# Substitutions in a minibinder for KhpA

The target was the RNA-binding protein KhpA from Mycobacterium tuberculosis.

Target sequence: SAVVVDAVEHLVRGIVDNPDDVRVDLITSRRGRTVEVHVHPDDLGKVIGRGGRTATALRTLVAGIGGRGIRVDVVDTDQ

Starting binder: SIAEVRRLKRAIARTKRIKIQIKPEMAKLVQDAKEEGEDEEDARDAVRMSKTLERRALEFKNELEASLKRQLAAAEAALQ

In silico complex, binder last:
């Protein structure tokens, strides 16, 4: 798997209450790469953070690890 | 194999170039909160969370590099 996927999984598992529910996928398309971060619904706000600030920090780290231009989407698995 | 050795050397070089650096972003978080009149506790929590992410990213980078170096040593030994 991609290094950035493993990295993001490690990062997010360290900040959520339900680390075993964390799943990270890399989506590659003509428009580029997107890292999709799936978390327990109770953890969505924690990963996004107020004002989106935690997600912004995560995106900064992802750019440093996997290169510029990788998008990061945080999604819940709420059904 | 020689190809595996080359692959591992390139992977180590890429790992060494990983930049784990979010300190300017943290300073911006605090300044933006002040300018927008947001709760200072929320800004401090964001910095705390960002520091946790930074620490774990450094841990990941260091362990990845160490793991790749172990793999390289094994691959080089196999060529003898």
């Amino acid at each position: 798997s991609a290094v950035v996927v493993d990295a993001v999984e490690h990062l997010v598992r360290g900040i959520v209450d339900n680390p075993d529910d964390v799943r990270v996928d890399l989506i590659t398309s003509r428009r580029g790469r997107t890292v999709e971060v799936h978390v327990h619904p109770d953890d969505l706000g924690k990963v996004i953070g107020r004002g989106g600030r935690t997600a912004t920090a995560l995106r900064t780290l992802v750019a440093g690890i996997g290169g510029r231009g990788i998008r990061v989407d945080v999604v819940d698995t709420d059904q | 194999s020689i190809a595996e050795v080359r692959r591992l050397k390139r992977a180590i070089a890429r790992t060494k170039r990983i930049k784990i650096q979010i300190k300017p972003e943290m300073a911006k978080l605090v300044q933006d909160a002040k300018e927008e009149g947001e709760d200072e506790e929320d800004a401090r929590d964001a910095v705390r969370m960002s520091k946790t992410l930074e620490r774990r990213a450094l841990e990941f980078k260091n362990e990845l590099e160490a793991s790749l170096k172990r793999q390289l040593a094994a691959a080089e030994a196999a060529l003898q």

All structures were computational predictions, and each effect was calculated at the modelled interface rather than measured.

1. Changing binder glutamate 25 to histidine and phenylalanine 60 to serine was, by prediction, a large loss for binding. Glu25 had rested against target Thr56, and Phe60 against target Val3, Asp6, Ala7 and His10. Serine probably could not cover that patch, but the mutant could not be placed reliably, and the two effects were not separable. The starting design remained the current lead.

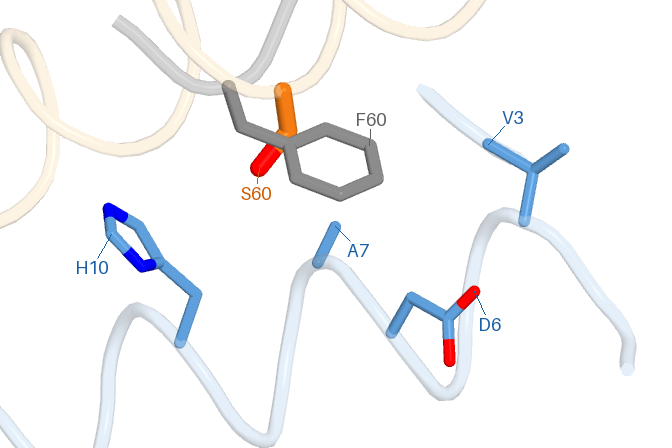
Phenylalanine 60 to serine beside target Val3, Asp6, Ala7 and His10, with the old side chain gray, the new one orange and target residues blue. Here and below, any dashes link polar atoms that lie close in one sampled model; the description keeps to bonds found in a majority of the models.

2. Here glutamate 54 to valine and glutamate 59 to phenylalanine were examined. Predicted binding was essentially unaffected, and neither was kept. On the binder's second helix, position 54 still only grazed target Leu61, while Phe59 settled against target His10. Packing lost elsewhere, on target Thr54 and Leu61, may have offset the new contact.

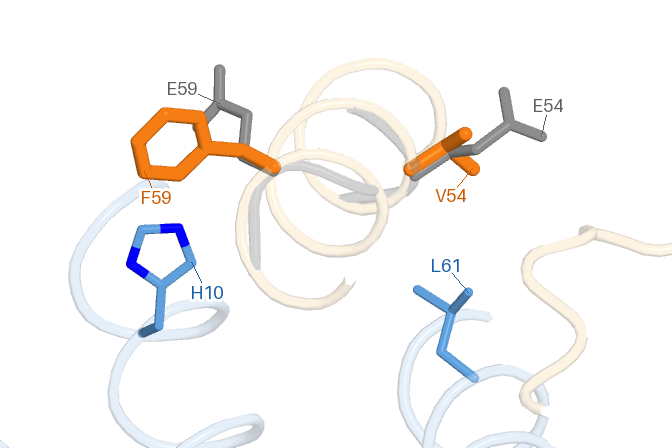
Glutamate 54 to valine and glutamate 59 to phenylalanine, with target His10 and Leu61.

3. In essence, isoleucine 20 to lysine with glutamate 25 to aspartate pushed predicted binding upward. On the binder's first helix, position 20 let go of target Ile65, and the shorter acid at 25 lay against target Thr60 instead of Thr56. Binder Met26 and Ala33 gained packing on target Leu61 and Arg53, respectively, suggesting a reseated helix. Neither substitution could be credited alone, and both entered the current lead.

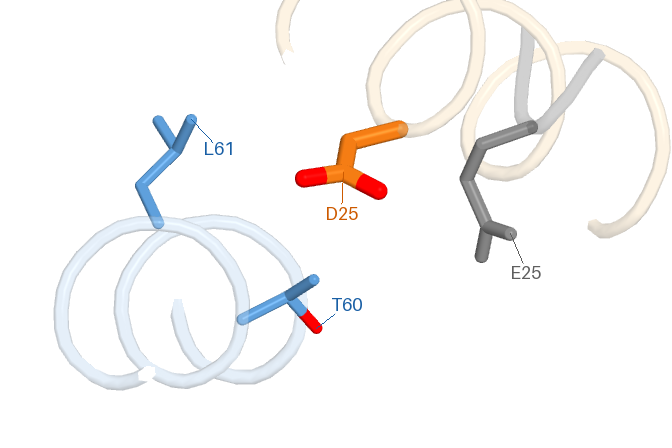
Glutamate 25 to aspartate near target Thr60 and Leu61, with the earlier binder superimposed on the new pose.

4. Threonine 52 to methionine was judged a large loss for predicted binding and was discarded. The longer side chain retained target Ile15 and reached Gly14, but binder Met49 and Leu53 lost their packing on target Ile15 and Leu11, respectively. Its bulk may have crowded these neighbors on the second helix.

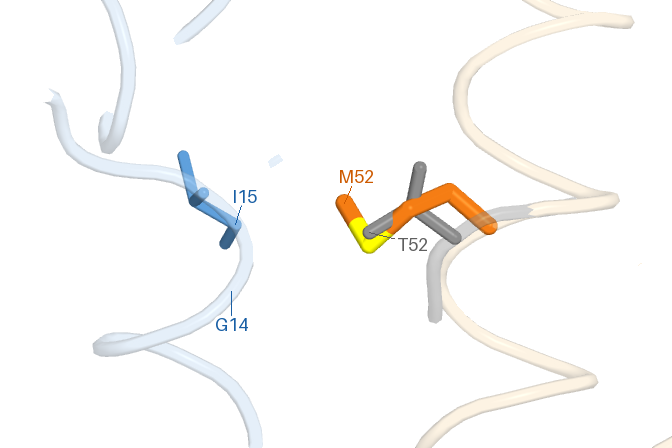
Threonine 52 to methionine, with target Gly14 and Ile15.

5. This mutant examined leucine 58 to glutamate with phenylalanine 60 to tryptophan. Modelled binding was diminished, and the current lead stood. Position 58 had no lasting target contact in either form. The larger ring at 60 reached target Ile65 but left Asp6, perhaps fitting that patch less well.

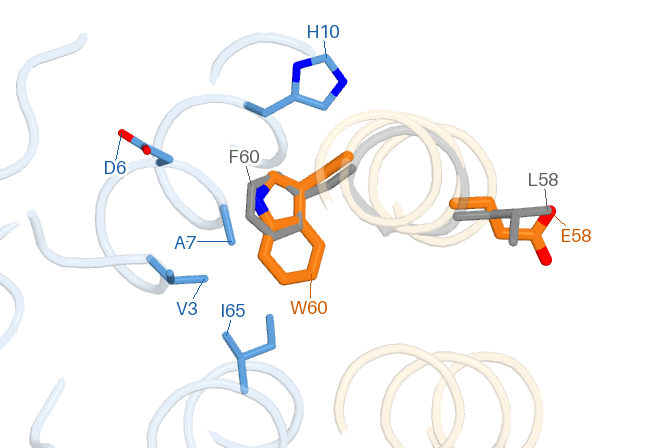
Leucine 58 to glutamate and phenylalanine 60 to tryptophan, with target Val3, Asp6, Ala7, His10 and Ile65.

6. Overall, glycine 37 to aspartate nudged predicted binding slightly upward. In the binder's loop, glycine had scarcely reached target Arg53, whereas aspartate packed against it and formed a salt bridge. Binder Leu29, Ala33 and Asp42 lost contacts with that arginine, which may have limited the benefit of pairing the charges. This mutant became the current lead.

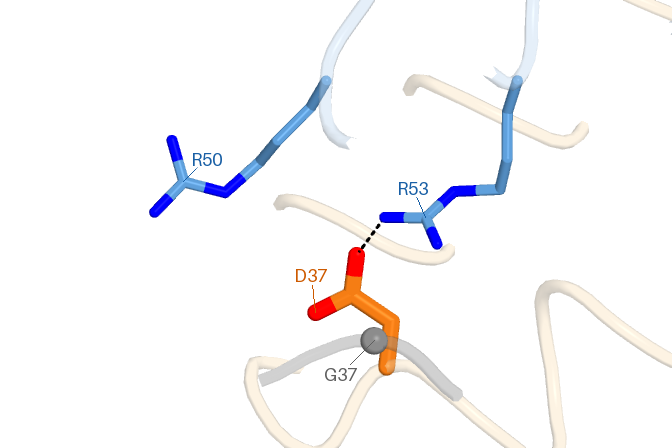
Glycine 37 to aspartate, with target Arg50 and Arg53.

7. Leucine 29 to valine was, as computed, a loss for binding and was not retained. From the first helix, leucine had spanned target Thr56, Ala57 and Thr60. Valine held only Ala57, apparently being too short to cover the same surface.

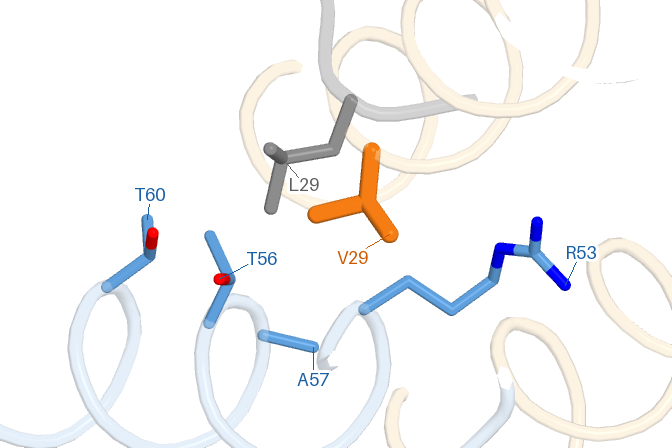
Leucine 29 to valine, with target Arg53, Thr56, Ala57 and Thr60.

8. Here aspartate 42 to glutamate and arginine 56 to asparagine were tested. Predicted binding was about the same, so the current lead stayed. Either acid at 42 formed a salt bridge with target Arg50. Binder Arg56 had hydrogen-bonded to target His10 and lain against Gly14, while Asn56 merely brushed target His10 and Leu11. The contacts did not explain why this cost so little.

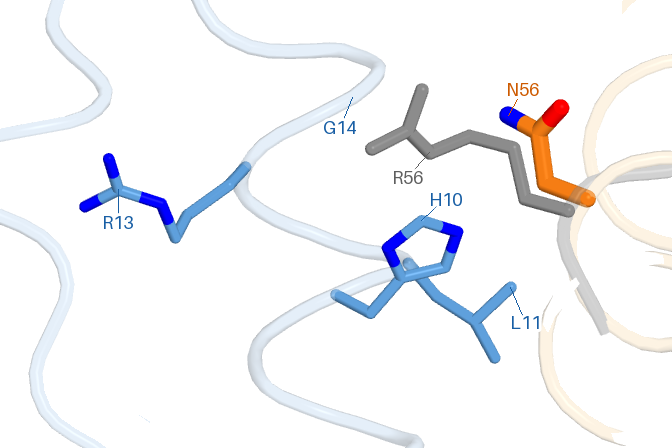
Arginine 56 to asparagine, with target His10, Leu11, Arg13 and Gly14.

9. Put simply, aspartate 25 to histidine drove predicted binding sharply downward, and aspartate was retained. Histidine still met target Thr60, but binder Ile22 lost target Leu61 and Gly64, and binder Met26 lost target Thr60. The bulkier ring, or the loss of negative charge, may have unsettled this stretch of the first helix.

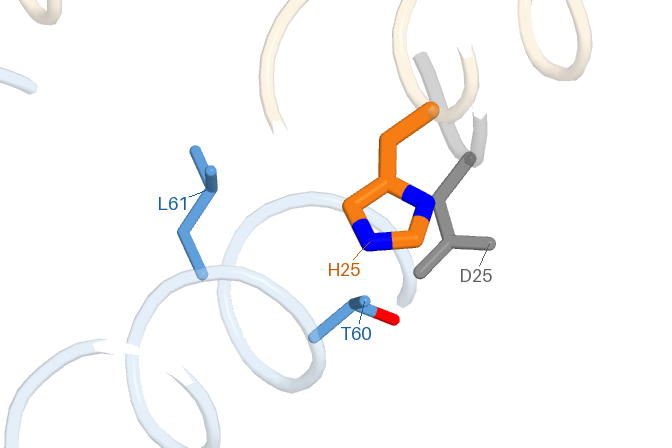
Aspartate 25 to histidine near target Thr60 and Leu61, with the earlier binder superimposed on the new pose.

10. Methionine 26 to leucine with threonine 52 to valine amounted to a loss for modelled binding, and both were dropped. Met26 had lain across target Thr60 and Leu61, whereas branched leucine only skimmed target Ala57 and Leu61. Position 52 remained marginal to target Gly14 and Ile15. Lost reach at 26 seemed the likelier cause, although it was not tested alone.

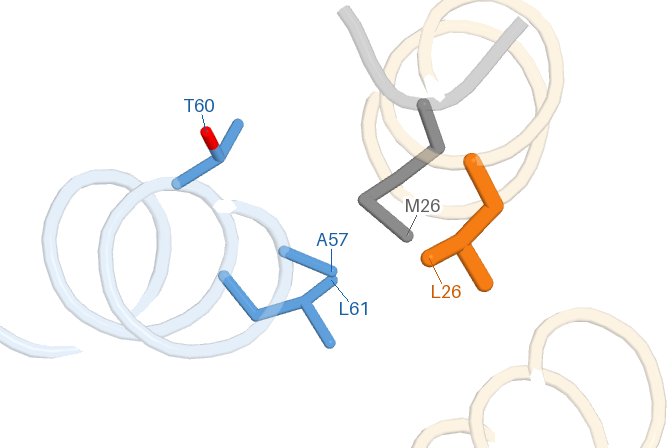
Methionine 26 to leucine, with target Ala57, Thr60 and Leu61.

11. Alanine 27 to aspartate was examined together with leucine 29 to valine. Computed binding was little changed, and neither was adopted. Val29 again kept target Ala57 while giving up Thr56 and Thr60. Comparison with mutant 7 suggested that Asp27 compensated, but the contacts did not show how, since neither residue at 27 engaged the target consistently.

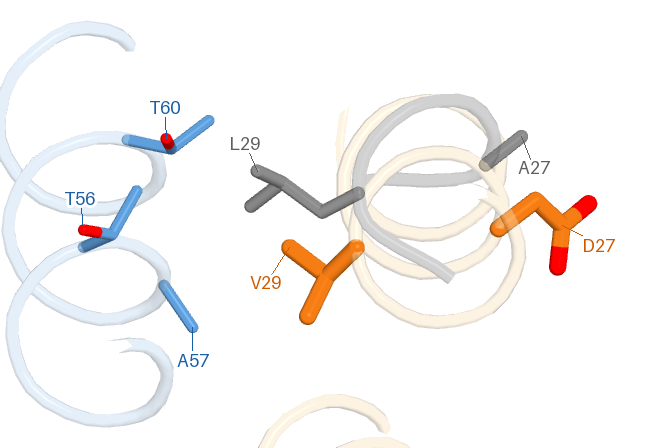
Alanine 27 to aspartate and leucine 29 to valine, with target Thr56, Ala57 and Thr60.

12. In short, isoleucine 18 to glycine with leucine 53 to serine sent predicted binding steeply downward, and the pair was rejected. Binder Ile18 had covered target Ile65, and binder Leu53 had covered target Leu11 and Ile15. No dependable bound arrangement emerged. Stripping nonpolar surface from both helices was a plausible cause, and glycine may also have loosened the first helix.

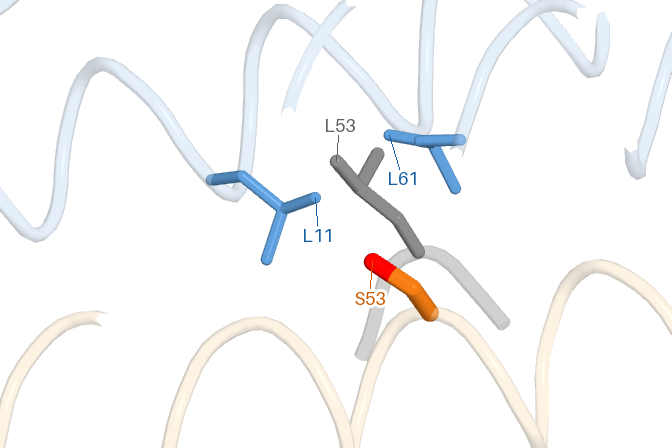
Leucine 53 to serine near target Leu11 and Leu61, with the earlier binder superimposed on the new pose.

13. Taken alone, phenylalanine 60 to tryptophan was a loss for predicted binding, and phenylalanine stayed. As in mutant 5, the indole kept target Val3, Ala7 and His10 and exchanged Asp6 for Ile65. Binder Met26 and Leu29 also lost target Thr60, suggesting that accommodating the larger ring disturbed packing elsewhere.

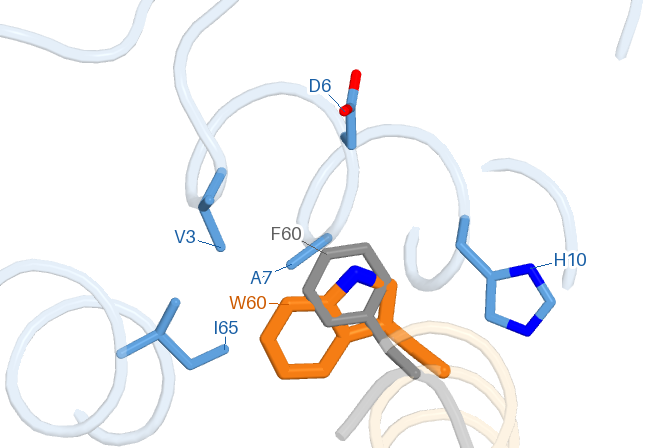
Phenylalanine 60 to tryptophan, with target Val3, Asp6, Ala7, His10 and Ile65.

14. Here glutamine 21 to serine and aspartate 25 to glutamine were examined. Predicted binding was greatly diminished, and neither was kept. Position 21 traded a glancing contact with target Gly64 for one with Leu61. Gln25 added a hydrogen bond to target Thr60, yet binder Ile22 and Met26 lost the same packing as in mutant 9, again suggesting a preference for a short acid at 25.

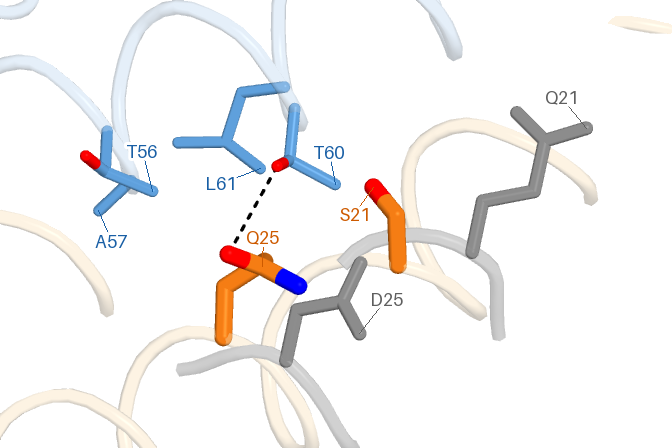
Glutamine 21 to serine and aspartate 25 to glutamine near target Thr56, Ala57, Thr60 and Leu61, with the earlier binder superimposed on the new pose.

15. In essence, alanine 33 to isoleucine with alanine 46 to asparagine moved predicted binding upward. The alanines, one on each helix, had hardly reached target Arg53. Both larger side chains packed against it, and Asn46 also hydrogen-bonded to the backbone of target Arg50. The pair probably filled space around Arg53, though their separate shares were unknown. Both joined the current lead.

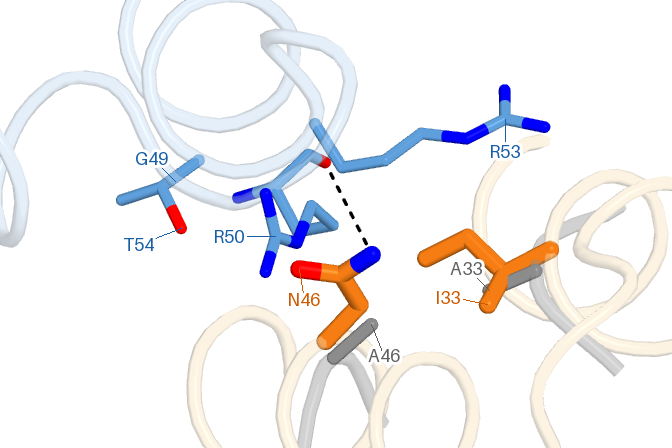
Alanine 33 to isoleucine and alanine 46 to asparagine, with target Gly49, Arg50, Arg53 and Thr54.

Mutant 15 was the best design overall, carrying Lys20, Asp25, Ile33, Asp37 and Asn46. Its interface was confidently modelled, and its predicted binding was far better than that of the starting design.

Final binder: SIAEVRRLKRAIARTKRIKKQIKPDMAKLVQDIKEEDEDEEDARDNVRMSKTLERRALEFKNELEASLKRQLAAAEAALQ

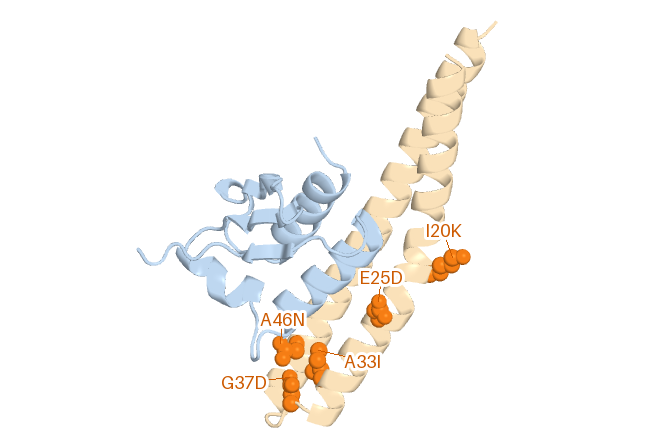
The final complex, with the target pale blue, the binder pale orange and side chains that differ from the start as orange spheres.

The predictions favored a binder with a broad nonpolar face. On its first helix, Ile18, Ile22, Met26 and Leu29 covered the target surface running from Thr56 to Ile65. On its second, Met49 and Leu53 met target Ile15, and Phe60 supplied a suitably sized ring for target Val3, Asp6, Ala7 and His10. Short, acidic Asp25 was preferred opposite target Thr60.

Around target Arg50 and Arg53, the predictions favored complementary charge with close packing, provided by binder acids at 36, 37 and 42 and by Ile33 together with hydrogen-bonding Asn46. They disfavored histidine at binder position 25, methionine at 52, tryptophan at 60 and, on its own, valine at 29. Paired substitutions also argued, less directly, against glutamine at 25, leucine at 26 and very small residues at 18, 53 and 60.